Nanobody variants against a Pseudoalteromonas DUF3224 protein

The target was a DUF3224 domain-containing protein from Pseudoalteromonas, possibly a single domain of it. The site spanned strands and adjoining loops, mixing aromatic side chains with polar and charged ones.

Target sequence: MSKFTIESWQENDVMKGKNTQASLRSAVIKKHYVGVLQGTSVTHYSLYYLPNGSATFTGIEVFTGQYQASEGSISLLHEGLFEHGEAKGALTVIEGSGTEQLKTISGTAHFCAGEQKEHELHTHFSL

Starting binder, a 124-residue nanobody (VHH): QVQLQESGGGLVQAGGSLKLSCTASGLTLRYFNTGWFRQIARKKREFVASISGRLGDTNYLDSVKGRFIISRDDAKNTLYLQMNSLKPEDTAVYYCAAAFPFSRDNSEEQFAYWGQGTQVTVSS

Here is the predicted structure of the unmutated complex.
Amino acid sequence: MSKFTIESWQENDVMKGKNTQASLRSAVIKKHYVGVLQGTSVTHYSLYYLPNGSATFTGIEVFTGQYQASEGSISLLHEGLFEHGEAKGALTVIEGSGTEQLKTISGTAHFCAGEQKEHELHTHFSL
Amino acid sequence: QVQLQESGGGLVQAGGSLKLSCTASGLTLRYFNTGWFRQIARKKREFVASISGRLGDTNYLDSVKGRFIISRDDAKNTLYLQMNSLKPEDTAVYYCAAAFPFSRDNSEEQFAYWGQGTQVTVSS
Repeated sequence: MSKFTIESWQENDVMKGKNTQASLRSAVIKKHYVGVLQGTSVTHYSLYYLPNGSATFTGIEVFTGQYQASEGSISLLHEGLFEHGEAKGALTVIEGSGTEQLKTISGTAHFCAGEQKEHELHTHFSL
Repeated sequence: QVQLQESGGGLVQAGGSLKLSCTASGLTLRYFNTGWFRQIARKKREFVASISGRLGDTNYLDSVKGRFIISRDDAKNTLYLQMNSLKPEDTAVYYCAAAFPFSRDNSEEQFAYWGQGTQVTVSS
């Protein structure tokens, strides 16, 4: 299990909705990880906000650092949903994206993030 | 469908008080940064006050700090603005708003859901 904090979140309109229309936004997020993952990442999200208060987001995260004791980078595809005050994400290692000691990395991860500052990432990776 | 409905506006003498309410449906206010904006005729809407969902942290426009108090009743899903020591320059249409879930500031652009507004008029 890994823990992460959000170091920065910069979000901008792509298509601004009005009242009853959906909005499309983009965000660049920087994270710091401790635990099974130790290092930093940059994530780019596409965020689709419905007029009912929910959101769907997808994006790519590039982590750099260590997985357990192995050094390299891992790229992760995100699919996520915001409902009922929580963001839930399902992550998949992008095949062929690993570098250095992580060349063969594969697998999945997930998170459920509420209002707390420190979040858990549950990884199911294989080398 | 998110709906935010303001009430409590009206005419009041300078030095008086009003309490605005904003009841939400289709959206649970405590999950969002929520707040009040006001619009003086033909001007851009101006931030007045906000309350965060996680910690209940409040922020205020400098000119209302100490006079206005934002609060939230989670059981009633209702946001309040207690306005004391009202001045003629507080005359405006007041809007309740809720931010995009991941917003990081109180600029108008970070607010996704808006009420229809309620008029507050402060006379000398």

Every structure and binding effect here was computed, and none was measured. Numbering runs sequentially along each chain and follows no antibody scheme.

At the start, the binder's CDR3 laid F100, P101, F102 and R104 across a patch that included target W9, R25, Y49 and F82. CDR1 met target F82, H84 and G85, and CDR2 reached target E115. Each variant was built on the best design so far, called the baseline, and compared with it.

Variant 1. Predicted binding strength for R54->A + F102->Y was far lower than for the baseline. Binder R54 had lain against target E115, and F102 had nestled among target W9, L47, Y49, F82 and A87. A hydroxyl may have suited that largely nonpolar patch poorly, but no reliable pose emerged and neither mutation was isolated.

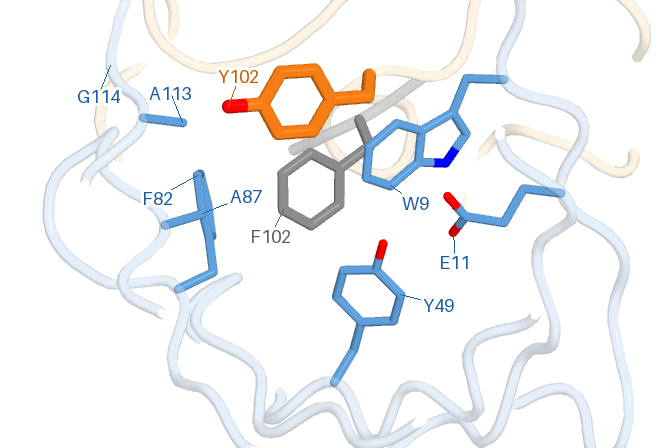
F102->Y near target W9, Y49 and F82, with the old side chain gray, the new one orange and target residues blue. The close-ups each come from a single predicted structure, whose polar contacts are dashed; the discussion ignores those that don't recur across predictions.

Variant 2. Relative to the baseline, Y31->N + F100->Y + P101->I + Y113->H was predicted to bind far worse. The original residues had covered much of the site, from target H84 across Y49 to P51. The variant could not be placed with confidence, and the loss could not be assigned to any one mutation.

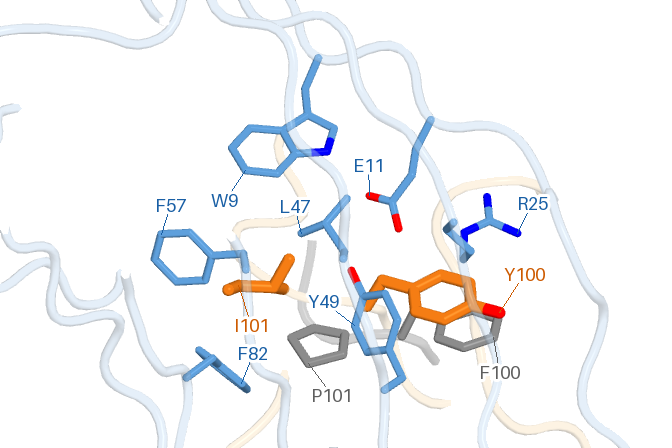
F100->Y + P101->I with target R25, Y49 and F82.

Variant 3. Computed affinity after R30->Y: reduced. In CDR1, R30 had only grazed target E115, and the tyrosine found no lasting partner. Losing a positive charge near that glutamate may have mattered, although so marginal a contact explained little.

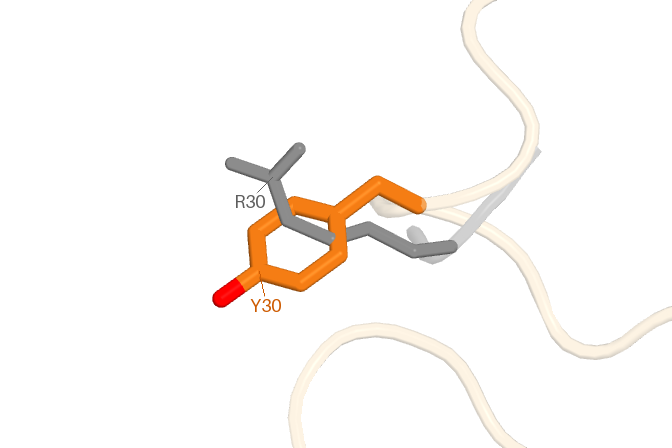
R30->Y, with no target residue near enough to draw.

Variant 4. Modelled outcome of F102->W + R104->V: a greatly destabilized complex. Both CDR3 residues had leaned on target W9, and the variant had no dependable pose. The larger indole may have crowded the patch, or valine may have been too short to reach it.

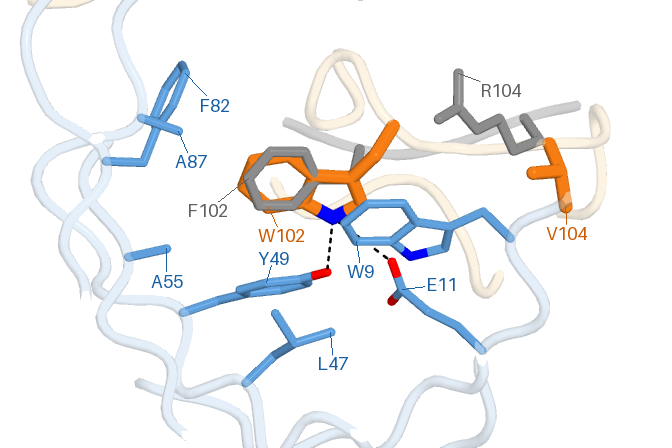
F102->W + R104->V with target W9, Y49 and F82.

Variant 5. Note re Y31->F: it weakened predicted affinity. The CDR1 ring still rested on target H84 and G85, and binder W114 gained a backbone hydrogen bond to target N19. The result suggested a role for the tyrosine hydroxyl, but the contacts did not reveal it.

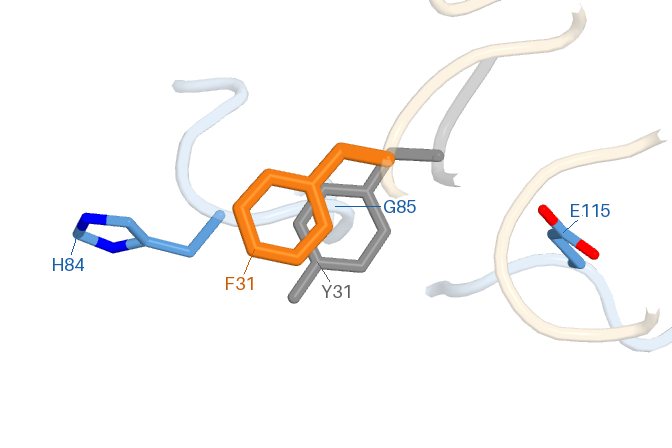
Y31->F beside target H84, G85 and E115.

Variant 6. Note on R54->P + F100->I + F102->M + R104->I: expected binding went down sharply. The old residues had touched target E115 and the patch around W9 and Y49, and no trustworthy placement was found for the new ones. Removing both rings may have spoiled the fit, and proline may have strained the CDR2 backbone.

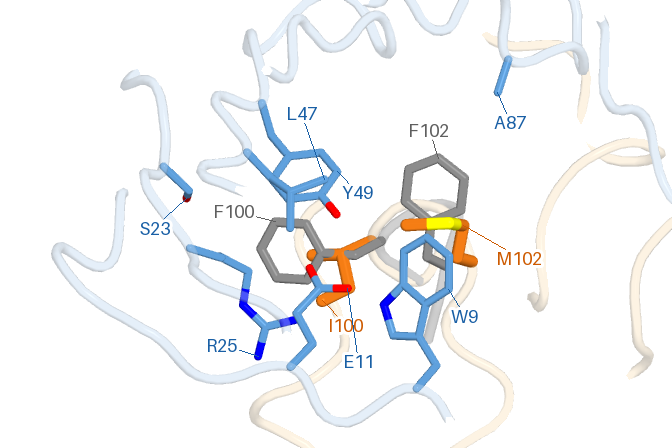
F102->M + F100->I, laid onto the earlier design's pose, with target W9, R25 and Y49.

Variant 7. Binding strength for P101->V was predicted to be lower than for the baseline. Proline had contacted target Y49 and F82, whereas valine kept only F82. The lost contact, or a poor fit of a branched side chain in this part of CDR3, may have been responsible.

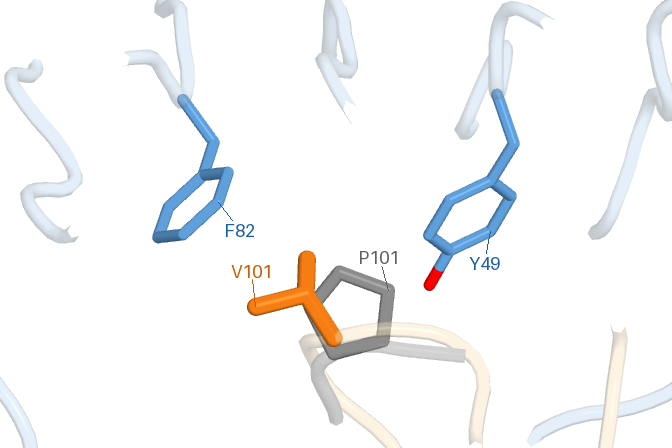
P101->V with target Y49 and F82.

Variant 8. Relative to the baseline, F32->L + F100->Y was predicted to bind better. In CDR1, L32 stayed against target F82 but let go of target G53. Binder Y100 met target S23, R25 and Y49, as phenylalanine had. Elsewhere, binder W114 gained a backbone hydrogen bond to target N19, while binder Q110 lost its bond to target R25. Tyrosine plausibly suited this partly polar surface, though neither mutation was tested alone. Both were carried into the new baseline.

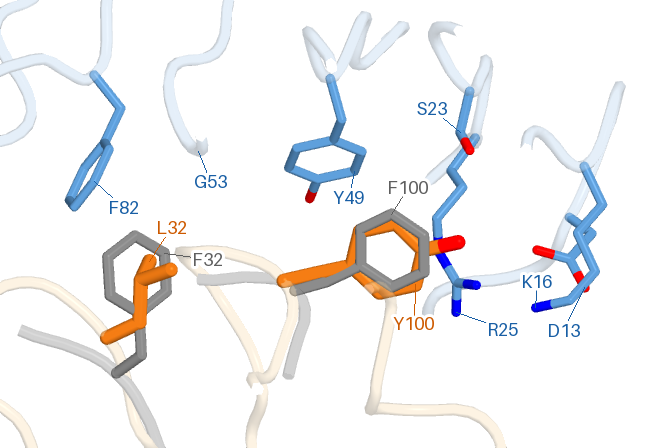
F100->Y + F32->L with target S23, R25, Y49 and F82.

Variant 9. Computed affinity after R54->K + P101->G + F102->L + S103->R: improved. K54 preserved the arginine's hydrogen bonds to target H84 and E115, while G101 only brushed target Y49 and F82. L102 kept target F82 but left the rest of the aromatic patch for target G114 and E115. Where serine had made no steady contact, R103 lay against target W9 and hydrogen-bonded to its backbone.

Binder Q110 also gained hydrogen bonds to target R25 and the E11 backbone, and binder L27 reached target N52. Binder R104 lost target W9, and binder W114 lost target N19. A flexible glycine may have let CDR3 settle differently, but the credit belonged to the set, which became the baseline.

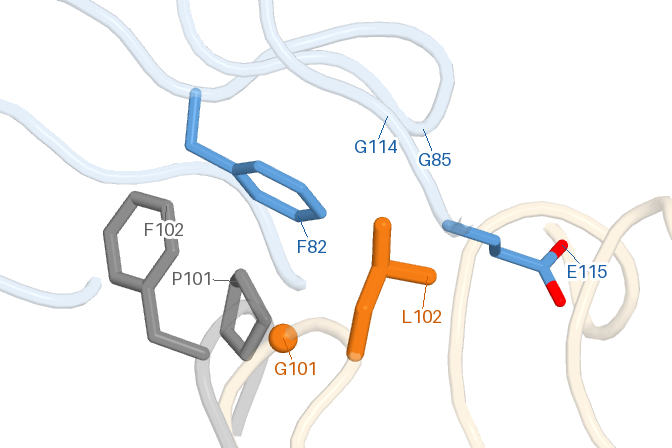
F102->L + P101->G, with the old binder laid onto the new pose, near target F82, G114 and E115.

Variant 10. Modelled outcome of Y31->F + G53->E: a much less stable complex. Binder Y31 had rested on target H84 and G85, and binder G53 had made a backbone hydrogen bond to target E115. The new pose was uncertain. Y31->F had already been unfavorable alone, and a glutamate beside target E115 may have added repulsion or crowding.

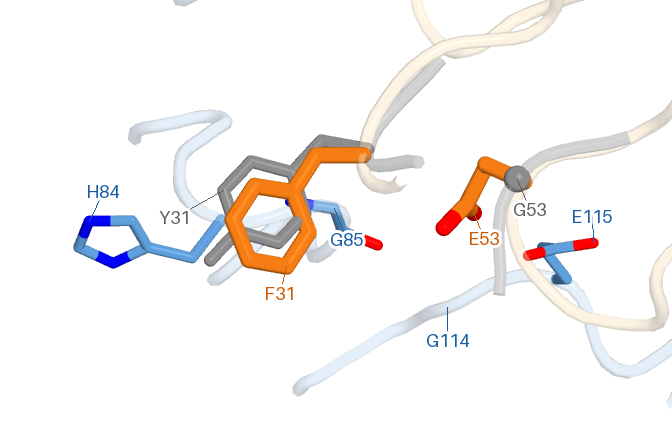
Binder Y31->F + G53->E, laid onto the earlier design's pose, with target H84, G85 and E115.

Variant 11. Note re L27->F: it weakened predicted affinity. Leucine and phenylalanine both touched target N52 from CDR1. The larger ring gained no new partner, and the contacts left the decline unexplained.

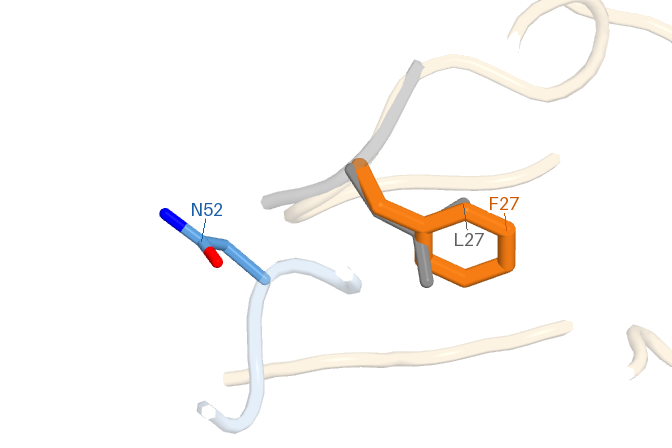
L27->F next to target N52.

Variant 12. Note on G26->I + G53->N + Y100->I + Q110->E: expected binding fell steeply. The pose shifted. I100 traded target R25 for F82, and E110 lost the glutamine's hydrogen bonds to target E11 and R25. Binder N53 bonded to the backbone of target G85 in place of E115, while I26 settled against target N52. Binder L102 left target F82 and picked up W9 and A113, and binder K54 lost its bond to target H84. The new contacts apparently did not repay the losses.

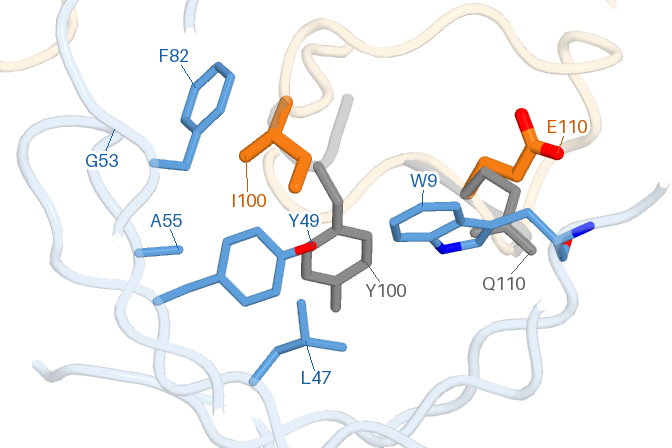
Y100->I + Q110->E, with the old binder laid onto the new pose, near target W9, Y49 and F82.

Variant 13. Predicted binding strength for L27->R + L32->Q + Y100->V + E109->D was far below the baseline's. The leucines had touched target N52 and F82, while Y100 and the E109 backbone had engaged target R25. No convincing pose remained. A polar amide beside target F82 and the missing tyrosine ring were plausible but unseparated causes.

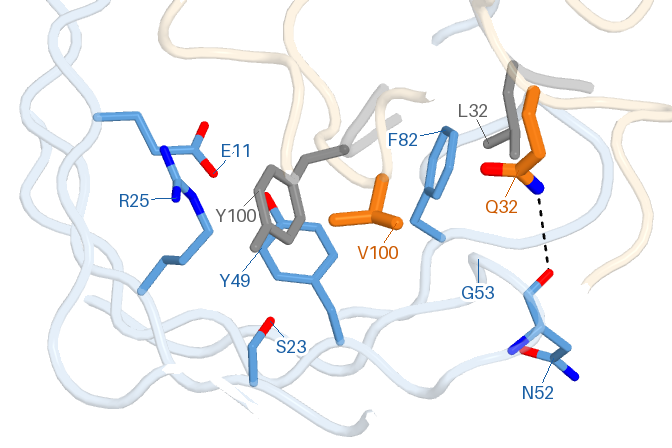
Y100->V + L32->Q with target R25, Y49 and F82.

Variant 14. Relative to the baseline, L102->K was expected to bind far worse. Leucine had fitted against target F82, G114 and E115, and this mutation alone left the binder without a reliable placement. Despite the nearby glutamate, the position seemed to need nonpolar contact, perhaps because stripping water from a charged amine is costly.

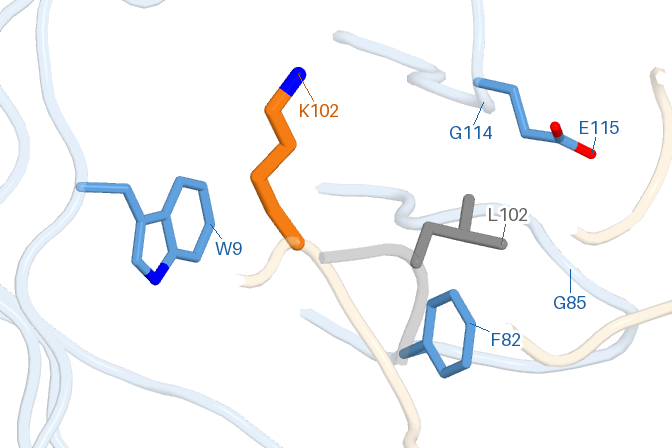
L102->K, laid onto the earlier design's pose, with target F82, G114 and E115.

Variant 15. Computed affinity after Y31->D + Y100->R: greatly reduced. D31 still touched target H84 and G85. R100 hydrogen-bonded to target S23 but brought its positive charge close to target R25, and binder Q110 lost its bonds to target E11 and R25. Repulsion was a likely contributor, although losing the ring at binder position 31 may also have hurt.

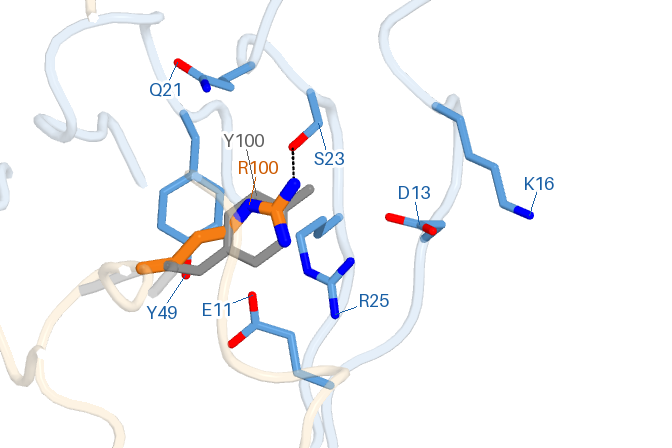
Y100->R with target S23, R25 and Y49.

Variant 16. Modelled outcome of A112->G: a more stable complex. Neither residue made lasting contact with the target, so the contacts offered no explanation. Glycine may have eased the CDR3 backbone beside binder Y113. The mutation was kept.

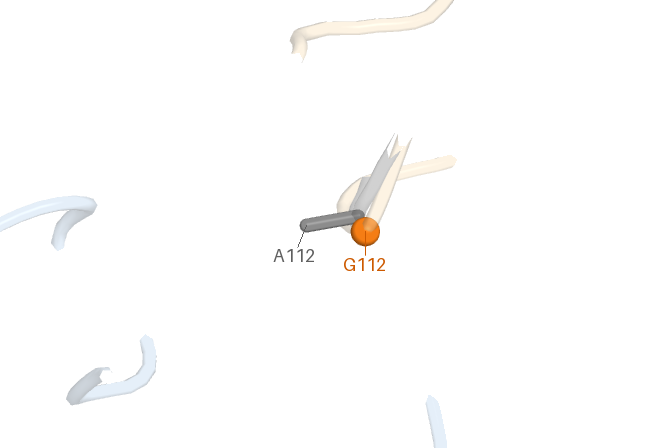
A112->G, with no target residue close enough to show.

Variant 16 was the best design overall and was predicted to bind far better than the start, with a confidently modelled interface. It carried F32->L + R54->K + F100->Y + P101->G + F102->L + S103->R + A112->G.

Final sequence: QVQLQESGGGLVQAGGSLKLSCTASGLTLRYLNTGWFRQIARKKREFVASISGKLGDTNYLDSVKGRFIISRDDAKNTLYLQMNSLKPEDTAVYYCAAAYGLRRDNSEEQFGYWGQGTQVTVSS

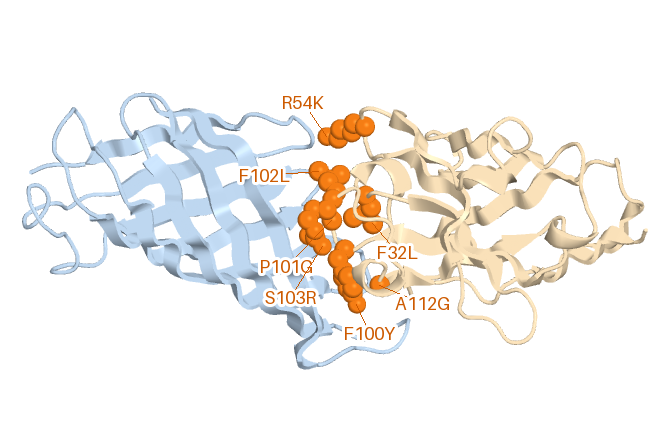
The final complex, with the target pale blue, the binder pale orange and side chains that differ from the start as orange spheres.

For this target, the predictions favored an aromatic and nonpolar core with polar contacts around it. Binder position 100 did best with an aromatic ring against target R25 and Y49, and the final tyrosine also hydrogen-bonded to target S23. Leucines at binder positions 32 and 102 covered target F82. Tyrosine was preferred to phenylalanine at position 31, as was leucine at 27, and binder Y113 held the target backbone at L50.

Around that core, the favored design paired binder R103 with target E11 and binder R104 with target E115 in salt bridges. Its CDR2 backbone also hydrogen-bonded to target E115, and binder Q110 linked target E11 and R25. Glycine helped at binder position 112 and was part of a favorable set at 101.

The predictions argued most directly against lysine at binder position 102, valine at 101 and tyrosine in place of R30. With less certainty, since these came in combinations, they also disfavored a positive charge or a branched aliphatic residue at 100, an enlarged ring at 102, and replacing binder G53.